Student: The target is a TIGR03757 family integrating conjugative element protein from Pseudomonadota: MLVVTDSRHPVQAPAGVRIIELDQATRIEVELAAHLPADPQQAAALVRQRLHDGGEALQRRIGHAYQGVADAWGLGIAKIPAVVVDRRYVVYGEPDVPRAVARINAYRSTQP

The starting antibody Fv is: VH: EVQLVESGGGLVQPGGSLRLSCAASEFKVIDNWISWVRQAPGKGLEWVSVILTAFLTKYADSVKGRFTISRDNSKNTLYLQMNSLRAEDTGVYYCARTYRSGLDYWGQGTLVTVSS VL: DIQMTQSPSSLSASVGDRVTITCQASQDISIYLNWYQQKPGKAPKLLIFDATTLQTGVPSRFSASGSGTDFTFTISSLQPEDIATYYCHQAYGNIRTFGQGTRLEIK

Predicted structure:
Amino acid sequence: MLVVTDSRHPVQAPAGVRIIELDQATRIEVELAAHLPADPQQAAALVRQRLHDGGEALQRRIGHAYQGVADAWGLGIAKIPAVVVDRRYVVYGEPDVPRAVARINAYRSTQP
Amino acid sequence: EVQLVESGGGLVQPGGSLRLSCAASEFKVIDNWISWVRQAPGKGLEWVSVILTAFLTKYADSVKGRFTISRDNSKNTLYLQMNSLRAEDTGVYYCARTYRSGLDYWGQGTLVTVSS
Amino acid sequence: DIQMTQSPSSLSASVGDRVTITCQASQDISIYLNWYQQKPGKAPKLLIFDATTLQTGVPSRFSASGSGTDFTFTISSLQPEDIATYYCHQAYGNIRTFGQGTRLEIK
């Protein structure tokens, strides 16, 4: 099970549920580019320093952000919030994840 | 009111290069996934490329290594840089926005002709 | 790549007929299949997404069904304005592919 959303559509999910925030990559890019000096060499040096100072926590955040977008594309998800079960059942527009799962289960019980 | 307008098509020799533009209005390209789709004369549709983030792009195998999708967020415009063009790259090139798994808004297309 | 095989390649039918077009995926793509209509000289128009859901403004005579590998598109009562080429489109995985198209004509 996974949840696809962004920072403007908060969801209520149990611990351990994977949550993809589609705008996380853009937010990281803006943070790294904030208040850069006009000189291109100094700007590039500052970005490298910010990447270095962020350490493994920043690298994980970057990796999760880009992998999340790639996974959402691979599922064809374009509307948020989305709750996806078994890569097959999707509920849109329900920010309460347990409630979305209950709706998926109810739909499945009416199928042949 | 959502619009996508392609430009930059034309006649080019095999092995040449061409840059297509796709200008968007009534939505921001930074907030949307936008694809290039092409159609050879009298033939079907072929998905070419998508830009998902500044550094996350996908390509059809037929164009990988030769074509580069990019965007300029300040101009709200996408680009398709086409290098090492071949006769089979001839066709109408559309840009299209992804919505609810489908491509819901399409531009009018721009014609690319690769011929000696 | 996921291959999409569309049948038939062309079709001729009378106004009022029920028209059925099929699309088969080379692997399970769940519900991630779309249907497009393209009239001559125009960009394609999205009719159906997520295998069965009609796009806003699409007439109710259009419908579709299927999941997994086998998908069906139906026009319940063919109208003269439905002359077009119809494409299925898979939206699963990294690479997107279209069927080869079905050209629909009125007898």

All structures and binding outcomes here are computed, not measured.

Numbering sequentially along each chain, the first design combines heavy L52Q and light S30P. Leu52 rests against target Val69 and Trp73, and Ser30 against target Arg88. Would dropping it mean missing a better binder?

Tutor: No, drop it; predicted binding declines sharply, and no reliable complex emerges. Polar glutamine may suit that hydrophobic patch poorly, or proline may distort its loop.

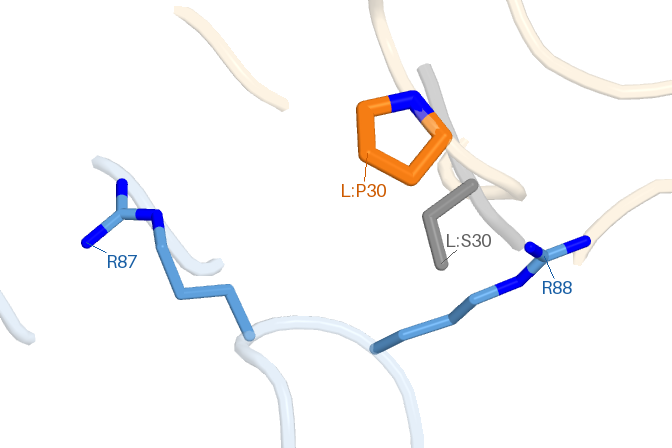
Light S30P near target Arg87 and Arg88, with the old side chain gray, the new one orange and target residues blue. Each close-up shows one of several predicted models, with close polar atoms joined by dashes; a bond that most other predictions lack is treated as absent in the text.

Student: Heavy V50I, L52W, F55H and R100I come together. On the target, Val50 touches Trp73, Leu52 Val69 and Trp73, Phe55 Glu29 and Tyr66, and Arg100 Lys79. Is this stronger than the current lead?

Tutor: No, it is predicted to be much weaker, with no dependable placement. Tryptophan might crowd target Trp73, but any of the four could be responsible.

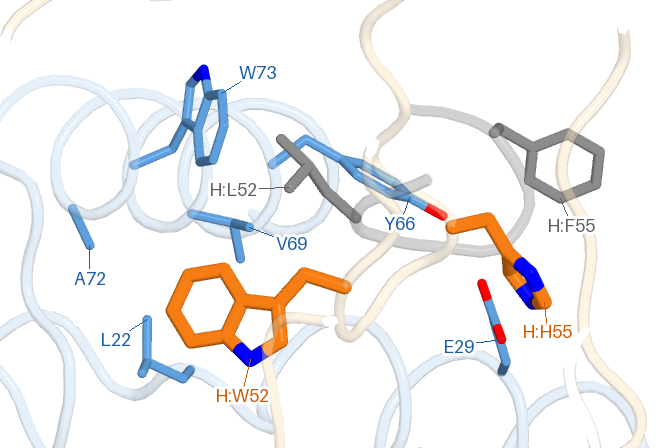
Heavy L52W and F55H near target Glu29, Tyr66, Val69 and Trp73.

Student: Light Asp50 only grazes target Tyr92. Should I prioritize light D50K?

Tutor: No; expected binding falls steeply, and the pose is uncertain. That slight contact doesn't explain it, though the charge reversal may be unfavorable near a site bearing lysine and arginines.

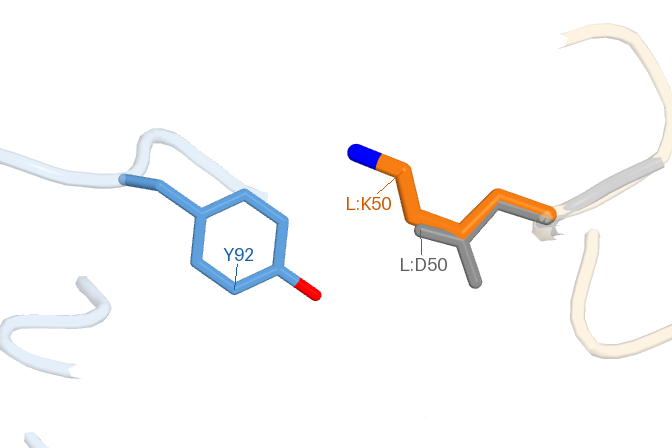
Light D50K, overlaid on the earlier pose, near target Tyr92.

Student: Heavy Thr53 contacts target Tyr66 and Val69. Is T53A likely to strengthen binding?

Tutor: Yes, likely, and it becomes the current lead. Ala53 keeps the Tyr66 contact, while neighboring heavy Ala54 now touches target Glu29 and hydrogen-bonds to it through its backbone. The smaller side chain probably lets the loop settle closer.

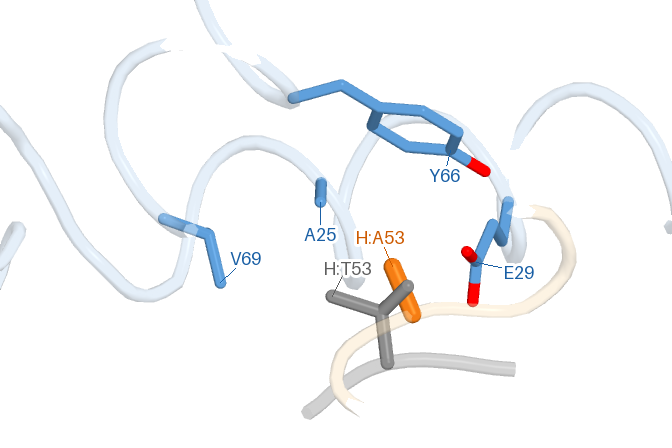
Heavy T53A near target Glu29, Tyr66 and Val69.

Student: Heavy A54N changes that Glu29 partner, and light R96V replaces an arginine that lies against target Trp73 and hydrogen-bonds to its backbone. Would I miss a better binder by dropping this pair?

Tutor: No; modelled binding declines greatly, leaving no trustworthy pose. Valine cannot supply arginine's side-chain hydrogen bond, and asparagine may fit poorly beside Glu29.

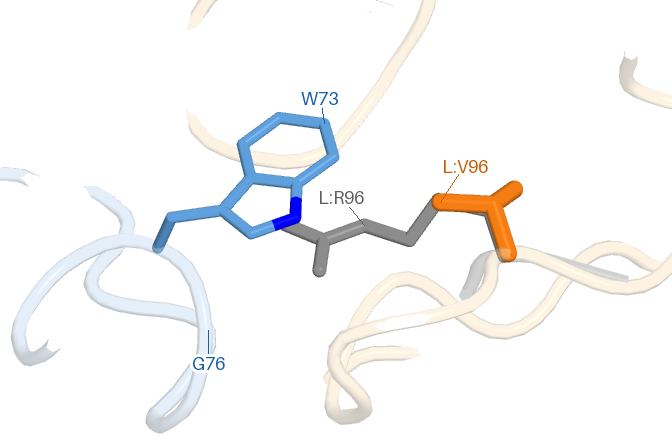
Light R96V, overlaid on the earlier pose, near target Trp73 and Gly76.

Student: Light Ser30 now only brushes target Arg88, and light Tyr32 touches target Gly76. Is S30A with Y32R stronger than the current lead?

Tutor: Yes, it is predicted to be stronger, and both carry forward. Ala30 sits against Arg88, while Arg32 keeps the Gly76 contact and hydrogen-bonds to target Leu75's backbone. Arginine's long reach and hydrogen-bond donors plausibly suit exposed backbone, though either substitution could be helping.

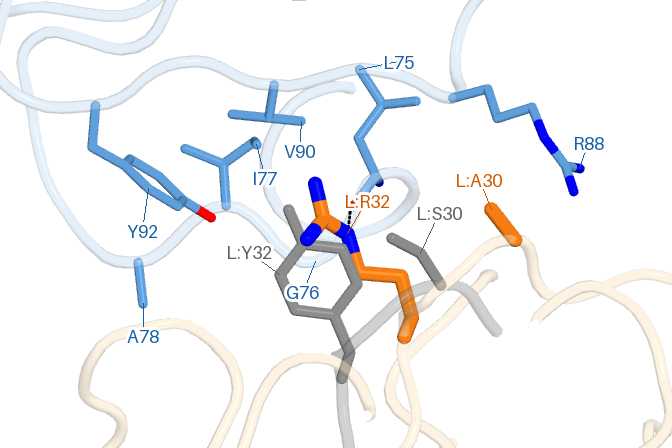
Light Y32R and S30A near target Leu75, Gly76 and Arg88.

Student: Light R32I removes that arginine, while heavy R100Y replaces one lying against target Lys79. Should I prioritize the pair?

Tutor: Yes; predicted binding rises, making this the current lead. Tyr100 contacts target Lys79 and Tyr92, although Ile32 only skims target Leu75 and Gly76. Heavy Trp33 also reaches target Ala78, and light Ala91 forms a backbone hydrogen bond with Gly76. Trading a positive charge beside lysine for an aromatic ring may outweigh losing Arg32's bond.

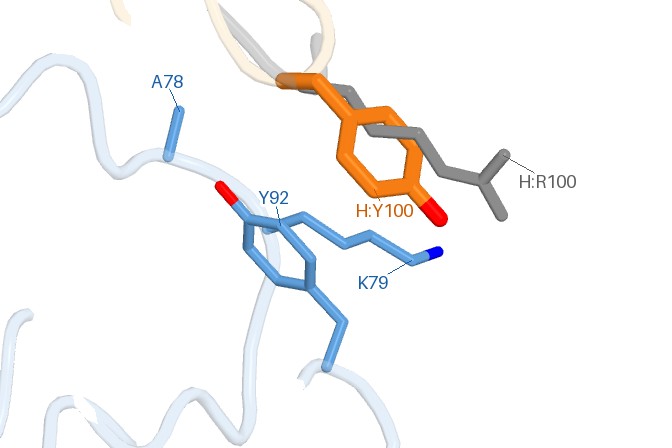
Heavy R100Y near target Ala78, Lys79 and Tyr92.

Student: Light Thr53 has no consistent target contact. Is light T53N likely to strengthen binding?

Tutor: No, it's probably neutral, so the current lead stays. Asparagine makes no lasting contact either, and a few shifts elsewhere seem to have little net effect.

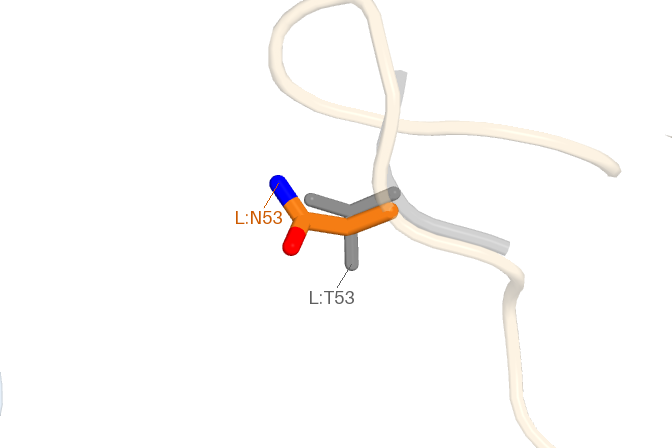
Light T53N, with no target residue close enough to draw.

Student: Heavy F55Y comes with light I32L, G93V and N94S. Phe55 touches target Tyr66, Ile32 skims target Leu75 and Gly76, and the Gly93 and Asn94 backbones hydrogen-bond to target Gly74 and Trp73, respectively. Would dropping this design cost me a better binder?

Tutor: No; computed binding declines severely, without a credible pose. Branched valine may disturb the backbone shape behind those bonds, but its effect isn't isolated.

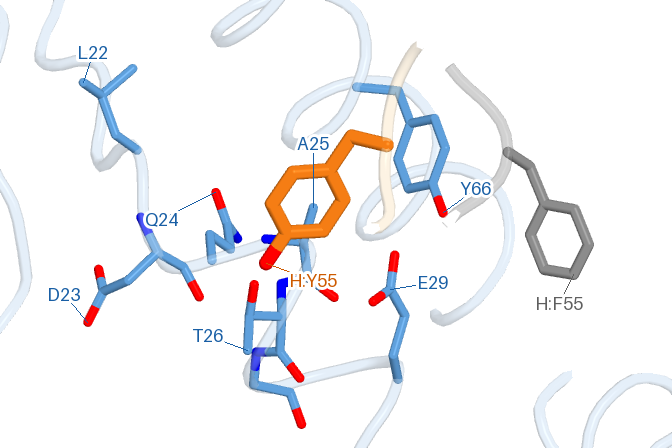
Heavy F55Y, overlaid on the earlier pose, near target Glu29 and Tyr66.

Student: Heavy Trp33 contacts target Leu22, Val69, Ala72, Trp73, Ile77 and Ala78. Is the W33V design stronger than the current lead?

Tutor: No, it is predicted to be far weaker. Val33 only brushes Trp73, and heavy Tyr100 and light Ala30 lose contacts too. Valine is hydrophobic but seems too small to span this patch.

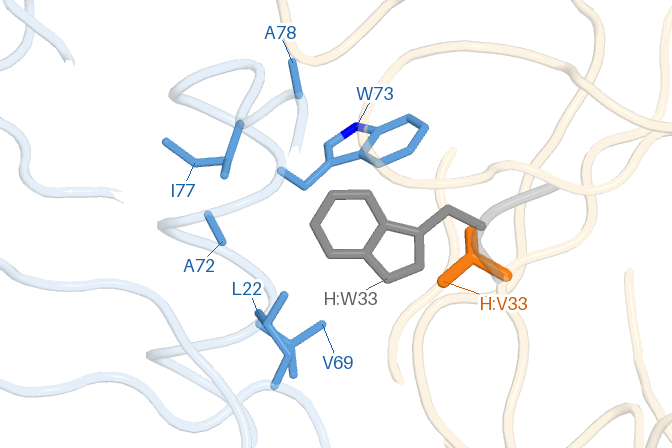
Heavy W33V near target Leu22, Val69, Trp73 and Ile77.

Student: Heavy V29F joins light I32R, A91G and Y92W. Val29 has no stable target contact, Ile32 skims target Leu75 and Gly76, and Ala91 bonds to Gly76's backbone. Light Tyr92 touches Leu75 and hydrogen-bonds to target Arg87's backbone. Should I prioritize this design?

Tutor: Yes; expected binding rises, and all four enter the current lead. Arg32 touches Gly76 and hydrogen-bonds to Leu75's backbone and target Tyr92. Trp92 keeps only the Leu75 contact, Gly91 makes glancing contacts, and Phe29 stays off the interface. Heavy Asp31 gains a salt bridge to target Arg8, and light Gly93 a hydrogen bond to target Trp73. The new polar bonds may explain the gain, but no single substitution can claim it.

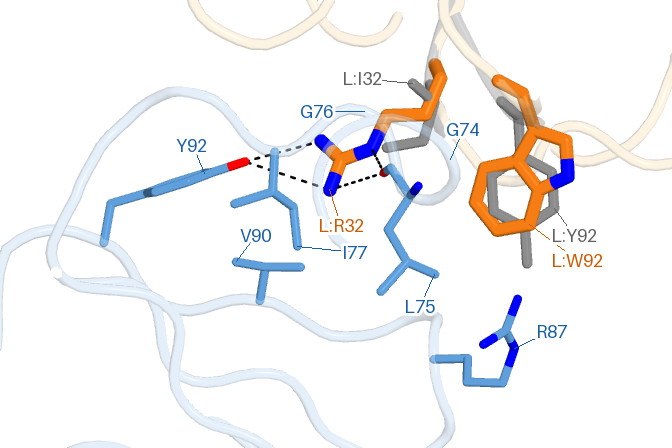
Light I32R and Y92W near target Leu75, Gly76, Arg87 and Tyr92.

Student: Light Gly91 grazes target Trp73, Leu75 and Gly76. If I drop G91D, do I miss a better binder?

Tutor: No; predicted binding declines sharply. Asp91 also touches only lightly, and despite gains elsewhere, heavy Asp31 loses its salt bridge and heavy Trp33 loses target Ile77 and Ala78. An unpaired charge here may shift the whole interface.

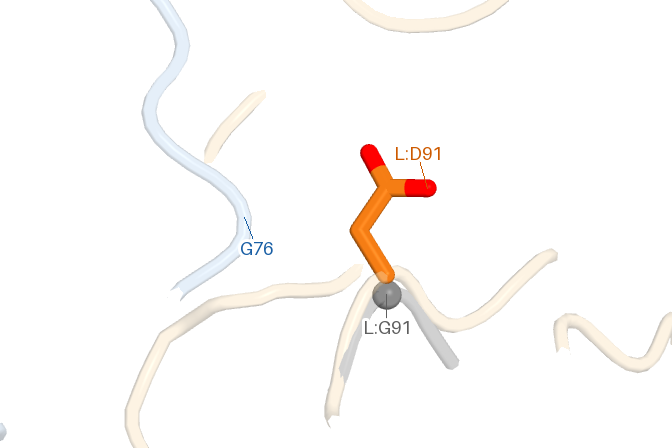
Light G91D near target Gly76.

Student: Light G91Q replaces the same glycine, and heavy D31W replaces target Arg8's salt-bridge partner. Is this pair stronger than the current lead?

Tutor: No, it is modelled as weaker. Trp31 meets target Asp23, Thr26 and Arg27, Gln91 makes only faint contacts, and heavy Trp33 again loses Ile77 and Ala78. That recurring loss suggests light position 91 needs to stay small, though the missing salt bridge may also count.

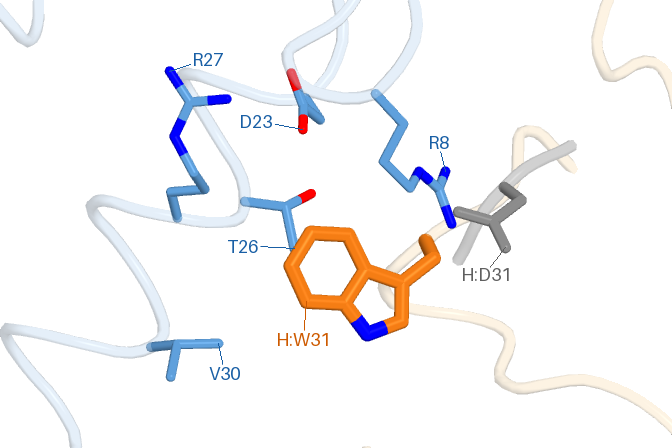
Heavy D31W near target Arg8, Asp23, Thr26 and Arg27.

Student: Light Gly93's backbone hydrogen-bonds to target Trp73 and Gly74. Is G93Y likely to strengthen binding?

Tutor: No, it probably weakens it. Both bonds give way to slight contact, and heavy Ala54 loses target Glu29. The bonds may require a backbone shape that glycine adopts most easily.

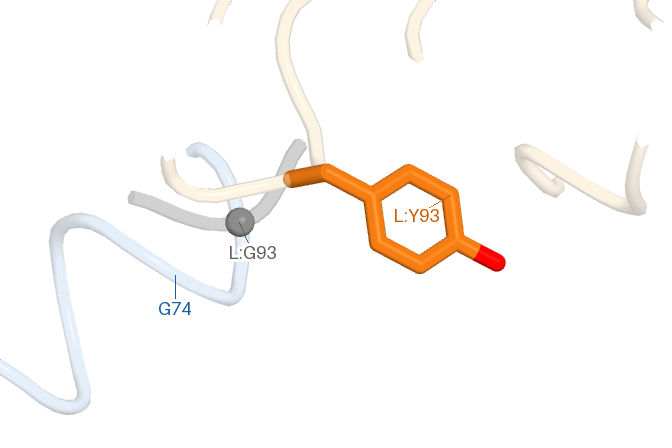
Light G93Y near target Gly74.

Student: Light G93S puts a smaller side chain at that hydrogen-bonding position. Would dropping it mean missing a better binder?

Tutor: No; expected binding declines steeply. Ser93 loses both bonds and merely brushes target Trp73, which points to glycine's flexibility rather than bulk alone. The contacts don't explain why serine fares worse than tyrosine.

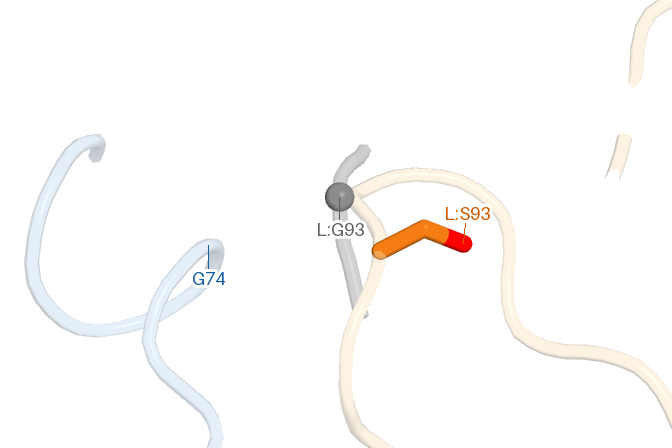
Light G93S near target Gly74.

Student: Heavy W33Y and L56R come with light D28N and A30E. Trp33 spans its hydrophobic patch, and Leu56 touches target Tyr66, Val69 and Ala70. Asp28 forms a salt bridge with target Arg88, which Ala30 also touches. Is this stronger than the current lead?

Tutor: No, it is predicted to be much weaker. Arg56 keeps leucine's contacts, and Glu30 takes over the salt bridge as Asn28 disengages, but Tyr33 retains only target Trp73. Given the W33V result, reduced coverage is a likely contributor.

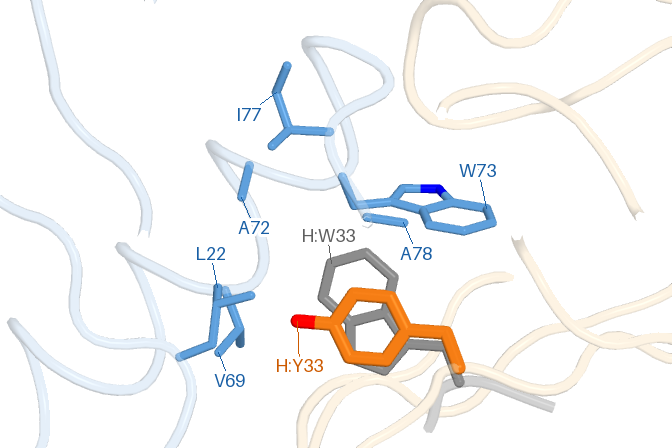
Heavy W33Y near target Leu22, Val69, Trp73 and Ile77.

Student: Light Trp92 leans on target Leu75. Should I prioritize W92E?

Tutor: There's no particular reason to; predicted binding is about unchanged, and the current lead stays. Glu92 just grazes target Gly74. Light Arg32 trades its target Gly76 and Tyr92 contacts for packing against Leu75 and a hydrogen bond to target Arg87's backbone, perhaps compensating.

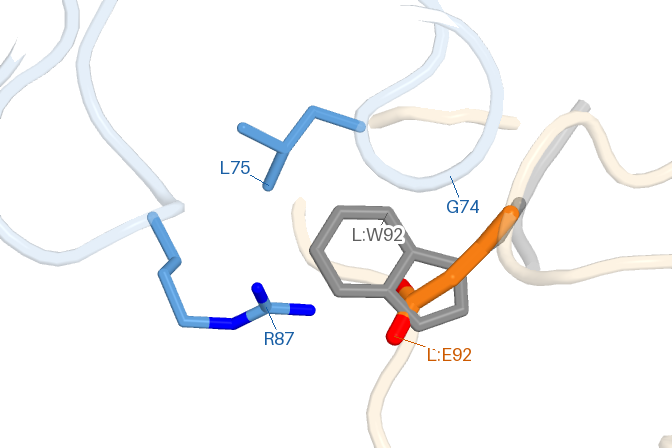
Light W92E near target Gly74, Leu75 and Arg87.

Student: Which design is best overall?

Tutor: The one carrying heavy V29F, T53A and R100Y with light S30A, Y32R, A91G and Y92W. Its interface is confidently modelled, and it is predicted to bind far better than the start: VH: EVQLVESGGGLVQPGGSLRLSCAASEFKFIDNWISWVRQAPGKGLEWVSVILAAFLTKYADSVKGRFTISRDNSKNTLYLQMNSLRAEDTGVYYCARTYYSGLDYWGQGTLVTVSS VL: DIQMTQSPSSLSASVGDRVTITCQASQDIAIRLNWYQQKPGKAPKLLIFDATTLQTGVPSRFSASGSGTDFTFTISSLQPEDIATYYCHQGWGNIRTFGQGTRLEIK

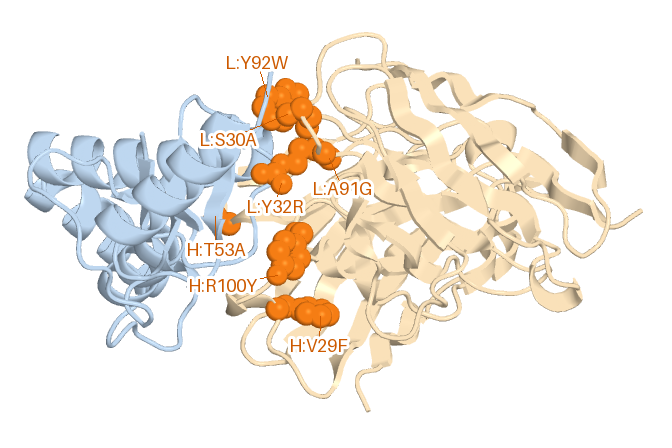
The final complex, with the target pale blue, the binder pale orange and side chains that differ from the start as orange spheres.

Student: What does this target want from a binder?

Tutor: The predictions favor broad hydrophobic coverage around target Tyr66, Val69 and Trp73, from heavy Trp33 alongside Val50, Leu52, Phe55 and Leu56. They also favor a small alanine at heavy 53, which appears to let Ala54 reach target Glu29.

Target residues 73 to 76 take hydrogen bonds from light Gly93, Asn94, Arg96 and Arg32, though Arg32 seems replaceable. Aromatic heavy Tyr100 beside target Lys79 is favored, but only tested in combination. Heavy Asp31 and light Asp28 supply acidic partners for target Arg8 and Arg88, while light positions 53 and 92 tolerate the substitutions tried.

The predictions argue against shrinking heavy Trp33, replacing light Gly93, reversing light Asp50's charge, or putting a larger polar side chain at light 91.